Scientist: The target is Mucin-5AC from Lachnospiraceae, possibly just one domain of it: MKQLAEIKVGSTVIIGGMAWNVLAQEEGKTLCIADTILEKRAFDDGGSNDWKKSSLRERLNGKFLNALYEELKAKGIGQDAILEQIQDLTTDDGLKDYGSSTDKVFLLTCEQYRQYRKYMRDVHDWWWLITADSTINNFARIVGTDGTLGDGYAYGGNSGVRPACAFSSSIKVDEEEE

The starting design is a 78-residue minibinder: MFDPEDFNRLSSDPELLEEFLEIASERYFPNDPELIRILRDAFHFSLRGPVEEAEEALADPEVLAGYRAAVEEVRRLR

Backbone model:
Amino acid sequence: MKQLAEIKVGSTVIIGGMAWNVLAQEEGKTLCIADTILEKRAFDDGGSNDWKKSSLRERLNGKFLNALYEELKAKGIGQDAILEQIQDLTTDDGLKDYGSSTDKVFLLTCEQYRQYRKYMRDVHDWWWLITADSTINNFARIVGTDGTLGDGYAYGGNSGVRPACAFSSSIKVDEEEE
Amino acid sequence: MFDPEDFNRLSSDPELLEEFLEIASERYFPNDPELIRILRDAFHFSLRGPVEEAEEALADPEVLAGYRAAVEEVRRLR
Repeated sequence: MKQLAEIKVGSTVIIGGMAWNVLAQEEGKTLCIADTILEKRAFDDGGSNDWKKSSLRERLNGKFLNALYEELKAKGIGQDAILEQIQDLTTDDGLKDYGSSTDKVFLLTCEQYRQYRKYMRDVHDWWWLITADSTINNFARIVGTDGTLGDGYAYGGNSGVRPACAFSSSIKVDEEEE
Repeated sequence: MFDPEDFNRLSSDPELLEEFLEIASERYFPNDPELIRILRDAFHFSLRGPVEEAEEALADPEVLAGYRAAVEEVRRLR
């Protein structure tokens, strides 16, 4: 086991019983995304593309986060190992009406996807980004099967969930062997 | 046009979608295979293009009424 700070960007690590791709190393914090799509689910059951009001946000920061905490606890790792992250919710067409969110579990923005996609496992399926297409429709952005960006209807249940977290870089982790 | 709960169910459950499409095809739109393709694509992909095409088709009140009746039948099965 190594400290997470020692893991190279583009590597895969095991945290909380699941695999994560390491996207960025910052001071004291390591940005990660789940190695795979964990489930398929609507962005919001009510059709909102506003992450702050979405059922997906609620699920990821409720049931999912609680399960992740239990796995960490079993390894003697406290809840403070999962850091809060501020995500810019500026729509893909540039509207700032949704502001930002602060969460322990989140999705990548389109900008973050563009920046970090070279460090992620190619999953060959649709999956949600946090970014709304616009405030005047109910589409959220998705990554397509070929890695290009598209629009998914926020209440469509056939798009994948690939959560992201910022972990404390001081935690000790196992690197996934190739 | 699309009720979010109905869309979510039909787009997330391939078996339910096929049951819906069979009901829509056999009982409400027996002579309109293009509409059945449009509805299938909207739910299967949940992407802007297919969904907008379906919304355009459902703008016809008669088509919308048949669609809603078919959805209601599927609800009664599950």

Where do they meet?

Colleague: On strands carrying target F139, I142, D151 and Y153, and on neighbouring loops that include W126, D133 and Y155 through N158. The binder approaches with its first helix and a stretch running from the end of helix 3 into helix 4. All structures and binding outcomes here are computed estimates, untested by experiment.

Scientist: If R48->N and V51->M went into the binder, would the complex be more or less stable?

Colleague: Much less stable, by prediction. Binder R48 forms salt bridges with target D133 and D151 and lies against F139, while binder V51 rests on target Y153. The mutant has no reliable placement. Short, neutral asparagine cannot replace those salt bridges, though the longer methionine could share the blame.

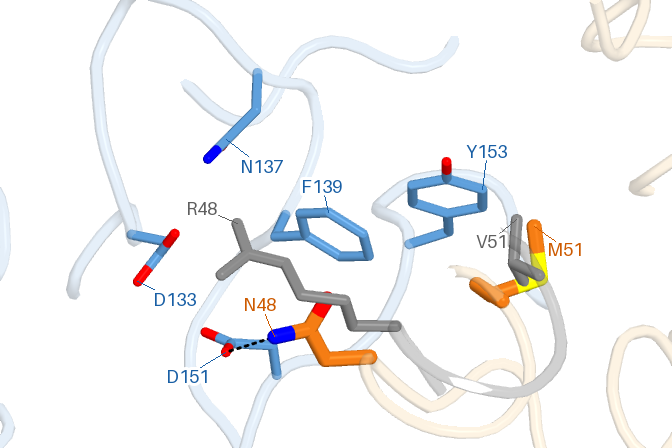
R48->N and V51->M near target D133, F139, D151 and Y153, with old side chains gray, new ones orange and target residues blue. Dashes in these pictures mark polar contacts in a single prediction; the description keeps to bonds found in a majority of the models.

Scientist: What is the expected binding outcome of S46->G with E52->L?

Colleague: Probably improved binding, so both carry forward into the running best. Binder position 46 keeps its backbone hydrogen bond to target Y153. In helix 4, E52 only grazes target F139, and leucine makes no lasting contact. Binder F45 gains a backbone hydrogen bond to target W126, while binder S12 eases off G157. Glycine may let the loop settle better, but neither substitution can be credited alone.

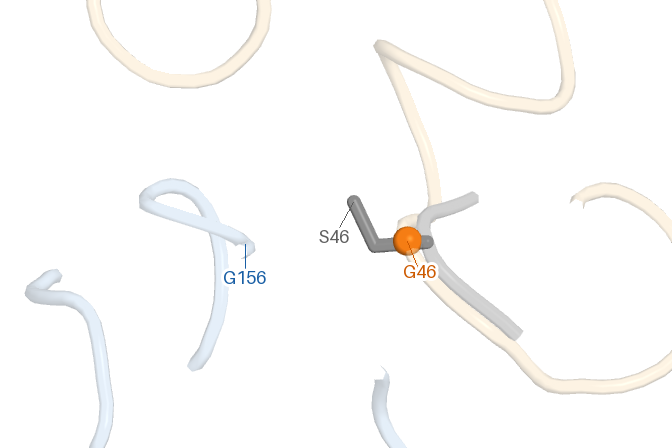
S46->G beside target G156.

Scientist: After F2->L and F45->E, does the binder bind more or less avidly?

Colleague: Less avidly, the prediction suggests. Binder position 2 skims the target with either residue. Glutamate at 45 still lies against target W126 but loses the backbone hydrogen bond, and binder S11 stops nestling against G156. A carboxylate is plausibly a poorer partner for tryptophan than an aromatic ring, although F2->L may contribute.

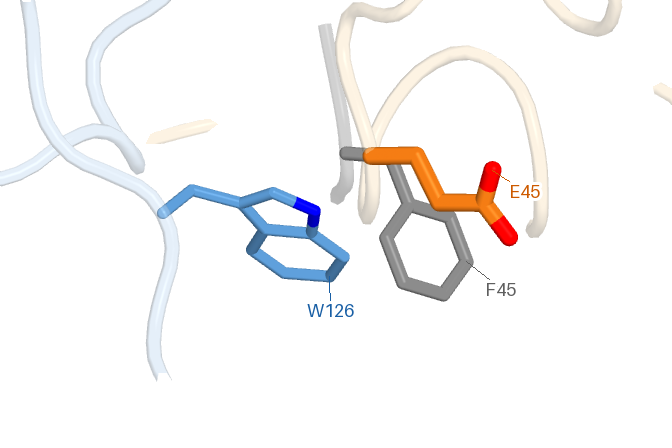
F45->E beside target W126.

Scientist: Is binding lost with L64->R?

Colleague: Yes, predicted binding declines. This position in binder helix 5 has no persistent target contact before or after, and binder R48 even gains contacts with target T135 and I136. The interface doesn't explain the decline; perhaps leucine supports the binder's own fold.

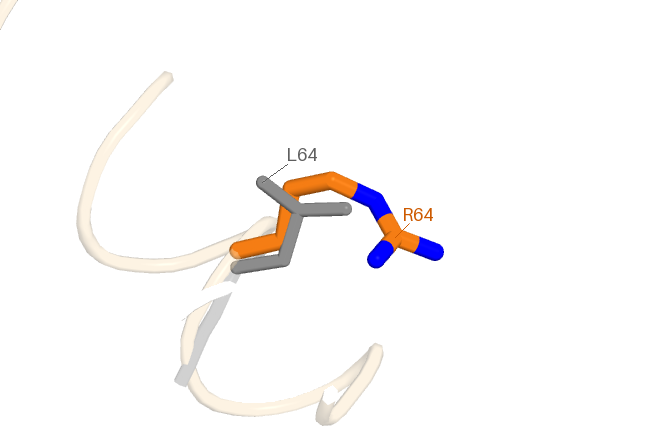
L64->R, with no target residue close enough to draw.

Scientist: How does the E5->K mutant stack up against the running best?

Colleague: Roughly level in predicted binding, so it isn't kept. Neither side chain at this spot in binder helix 1 engages the target steadily, which may be why reversing the charge matters little.

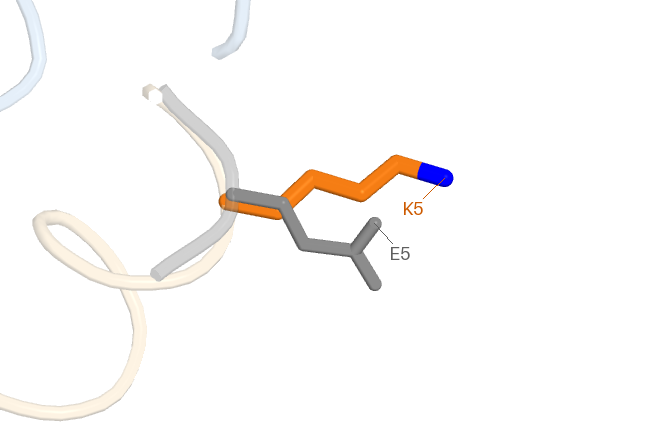
E5->K, with no target residue within drawing range.

Scientist: Evaluate the effect of L47->Y on affinity.

Colleague: Predicted affinity decreases sharply. L47, in the binder loop between helices 3 and 4, nestles against target W126 and I142. With tyrosine, no dependable binding arrangement emerges. That hydrophobic patch seems to suit leucine, and a bigger ring with a polar tip may not fit.

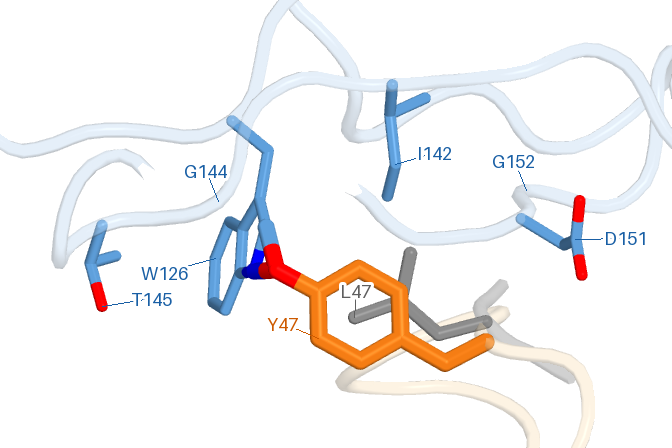
L47->Y among target W126, I142, D151 and G152.

Scientist: With L47->Y and E55->R together, is the complex more or less stable?

Colleague: Far less stable in the model, and again the placement is uncertain. In the running best, E55 in helix 4 merely brushes target Y153. Tyrosine alone already disrupts the modelled complex, so we learn little about arginine except that it offers no rescue.

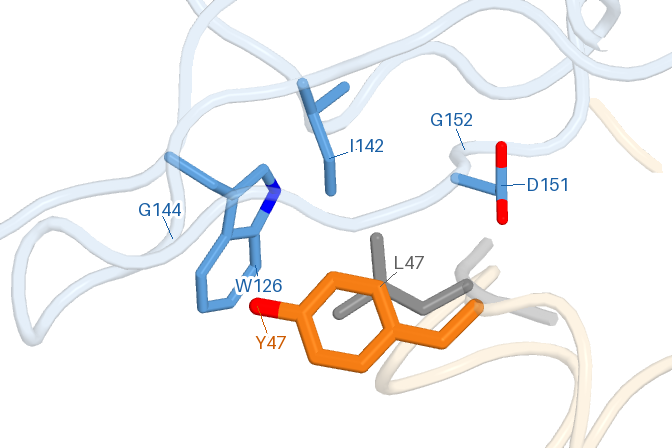
L47->Y with target W126, I142, G144, D151 and G152.

Scientist: What should we expect from S12->Q?

Colleague: Probably diminished binding. In binder helix 1, serine hardly reaches target G157, whereas glutamine presses against it. Meanwhile, binder F45 loses its backbone hydrogen bond to target W126. The longer side chain may nudge the binder out of position, gaining local contact at a cost elsewhere.

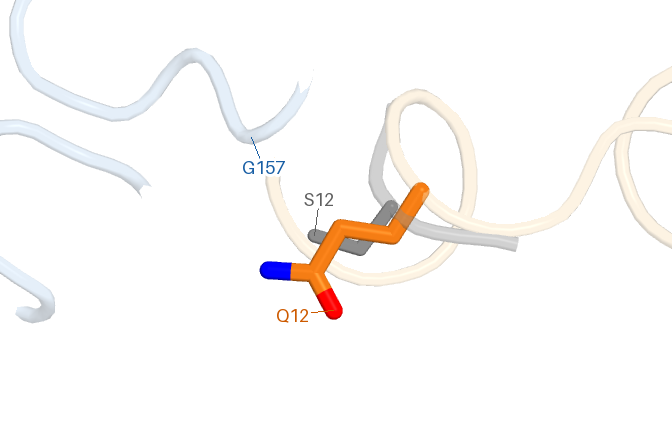
S12->Q beside target G157.

Scientist: After S11->A and E55->D, is binding more or less avid?

Colleague: Much less avid, the model suggests, with no trustworthy pose. Binder S11 sits against target G156 and hydrogen-bonds to the backbone of G157. Alanine lacks the hydroxyl for that bond. Since binder E55 only brushes target Y153, I suspect the serine matters more, but the pair leaves that open.

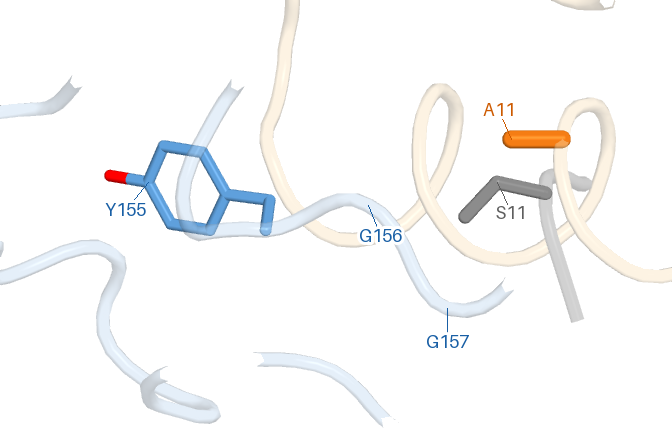
S11->A beside target Y155, G156 and G157.

Scientist: Is binding lost with F2->L and E55->Y?

Colleague: Yes, predicted binding falls steeply. Binder position 2 still just grazes target Y153, while the new tyrosine leans on Y153 and hydrogen-bonds to it. Binder R48 adds contacts with target T135 and I136, but binder F45 loses its bond to W126. These changes don't readily explain so large a drop, and either substitution could be responsible.

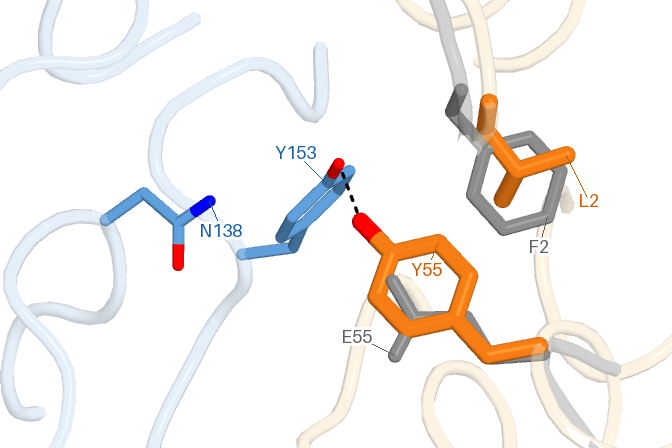
E55->Y and F2->L near target N138 and Y153.

Scientist: How does the mutant with H44->E and L47->T compare with the running best?

Colleague: Behind it in predicted binding. Binder position 44 keeps its backbone hydrogen bond to target N158. Threonine at 47 still meets target W126 but loses I142, and binder F45's bond to W126 goes too, despite extra contacts from binder R48. Smaller, polar threonine may underfill leucine's place, though the glutamate could also matter.

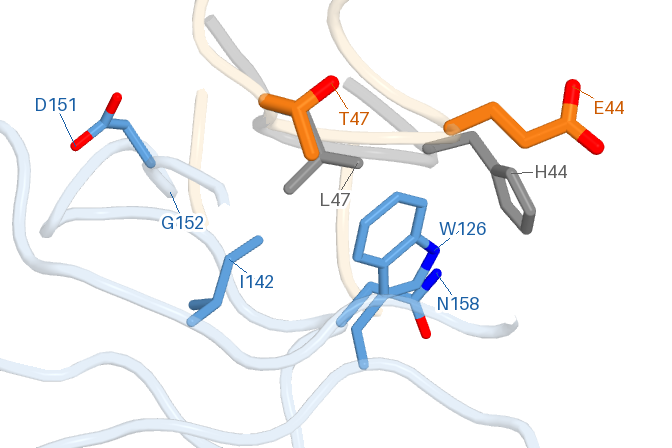
L47->T and H44->E near target W126, I142, D151, G152 and N158.

Scientist: Evaluate the effect of S11->Y and V51->L on affinity.

Colleague: Computed affinity decreases greatly, and the binder's position becomes uncertain. Tyrosine replaces the small serine that fits against target G156 and G157, and leucine enlarges the side chain resting on target Y153. Crowding is plausible at either spot. Together with the alanine mutant, this hints that binder position 11 needs both small size and a hydroxyl.

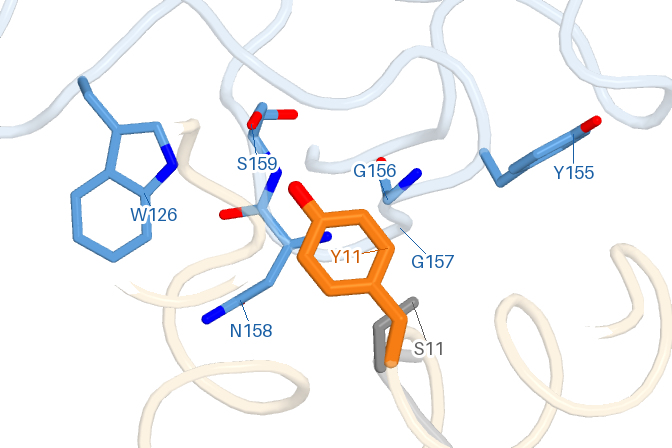
S11->Y laid onto the earlier design's pose, near target W126 and Y155 through S159.

Scientist: If F2->I went in, would the complex be more or less stable?

Colleague: Much less stable, as modelled, with no convincing placement. F2, in the binder's opening loop, makes only glancing contact with target Y153, so the contacts don't explain this. Both leucine mutants at this position also fell behind, so the ring might help organize the binder itself.

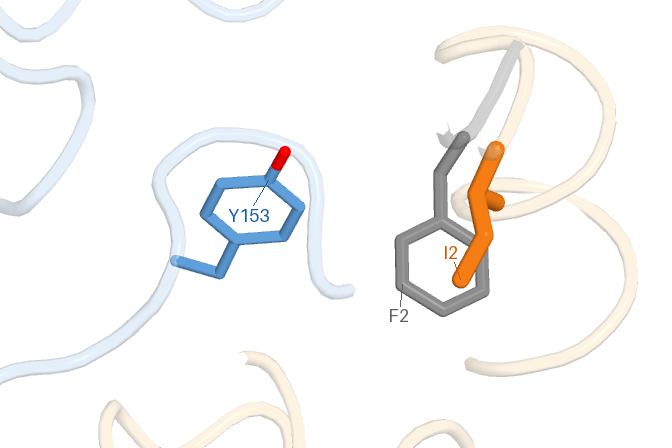
F2->I beside target Y153.

Scientist: What is the expected outcome of P4->G?

Colleague: Probably much improved binding, and this becomes the running best. Proline in binder helix 1 rests on target Y155, whereas glycine scarcely touches it, and binder R48 gains contact with target I136. Removing the rigid ring may let the binder seat itself better overall, even with less contact locally.

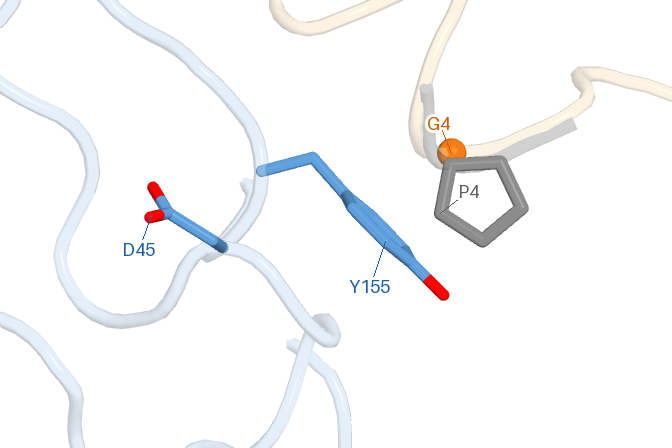
P4->G near target D45 and Y155.

Scientist: After F45->R, does the binder hold on more or less avidly?

Colleague: Far less avidly, by prediction. Arginine at the end of binder helix 3 still lies against target W126 and forms a salt bridge with target D125. But it approaches positively charged target K40 and loses the backbone hydrogen bond to W126. Repulsion may contribute, yet the glutamate mutant lost that bond too, suggesting a neutral aromatic suits this spot better than either charge.

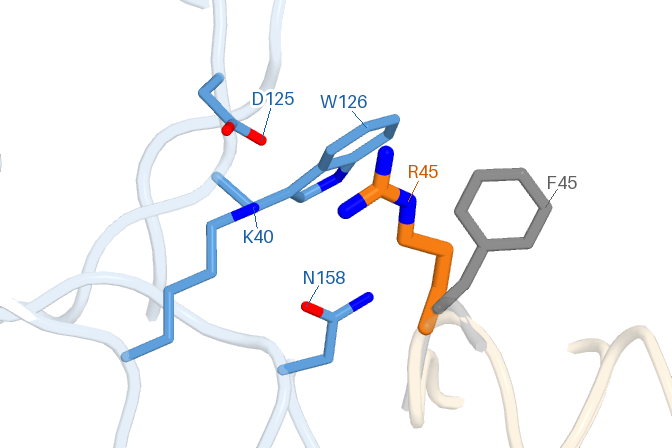
F45->R among target K40, D125, W126 and N158.

Scientist: Is binding lost with G4->P and L47->T?

Colleague: Yes, modelled binding declines heavily. Proline returns to target Y155, while threonine leaves target W126 and only skims I142 and its neighbours. Binder F45 loses its bond to W126, and binder R48 its contact with target I136. Both substitutions plausibly hurt, since one reverses an earlier gain and the other shrinks a hydrophobic anchor.

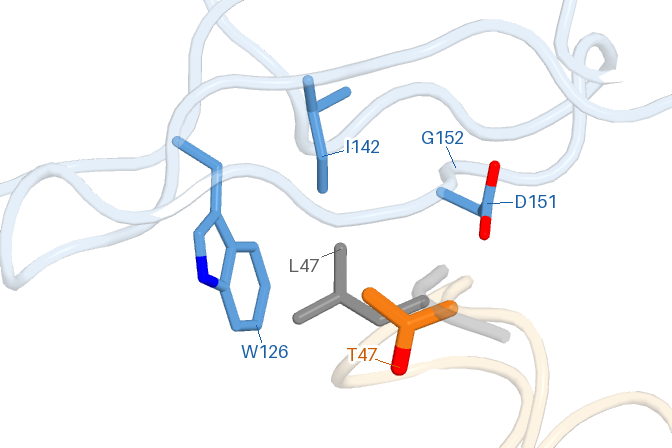
L47->T among target W126, I142, D151 and G152.

Scientist: Which design comes out best overall?

Colleague: The one carrying P4->G, S46->G and E52->L, which has a confidently modelled interface and far better predicted binding than the start: MFDGEDFNRLSSDPELLEEFLEIASERYFPNDPELIRILRDAFHFGLRGPVLEAEEALADPEVLAGYRAAVEEVRRLR

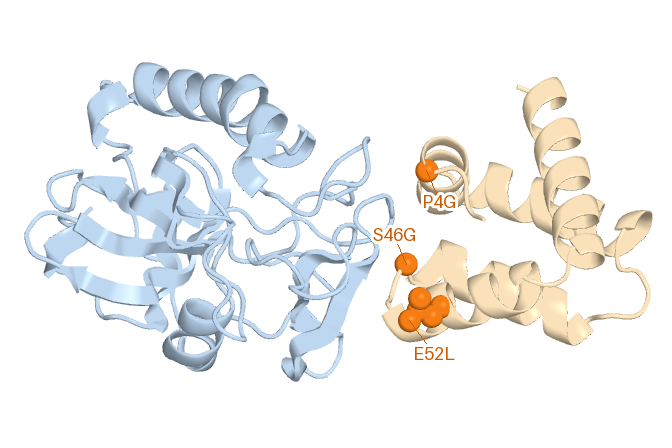
The whole final complex, with the target pale blue, the binder pale orange and side chains that differ from the start as orange spheres.

Scientist: So what does this target want from a binder?

Colleague: The predictions favor a neutral aromatic at binder 45 against target W126, and leucine at 47 against W126 and I142. They favor arginine at 48, pairing with target D133 and D151 and lying along I136 and F139, and compact valine at 51 on F139 and Y153, though those positions were never varied alone. Backbone hydrogen bonds from binder 44, 45, 46 and 48 secure this stretch, with glycine fitting at 46.

In binder helix 1, F7 covers target Y153, Y155 and G156, N8 bonds to the Y155 backbone, and a small hydroxyl side chain at 11 reaches G157. The predictions also favor glycine over proline at 4, and keeping F2, S12 and L64 despite their scant contact. They argue against charge at 45 and against tyrosine or threonine at 47. Added contact alone is a poor guide, especially when binder F45's backbone bond to target W126 is lost along the way.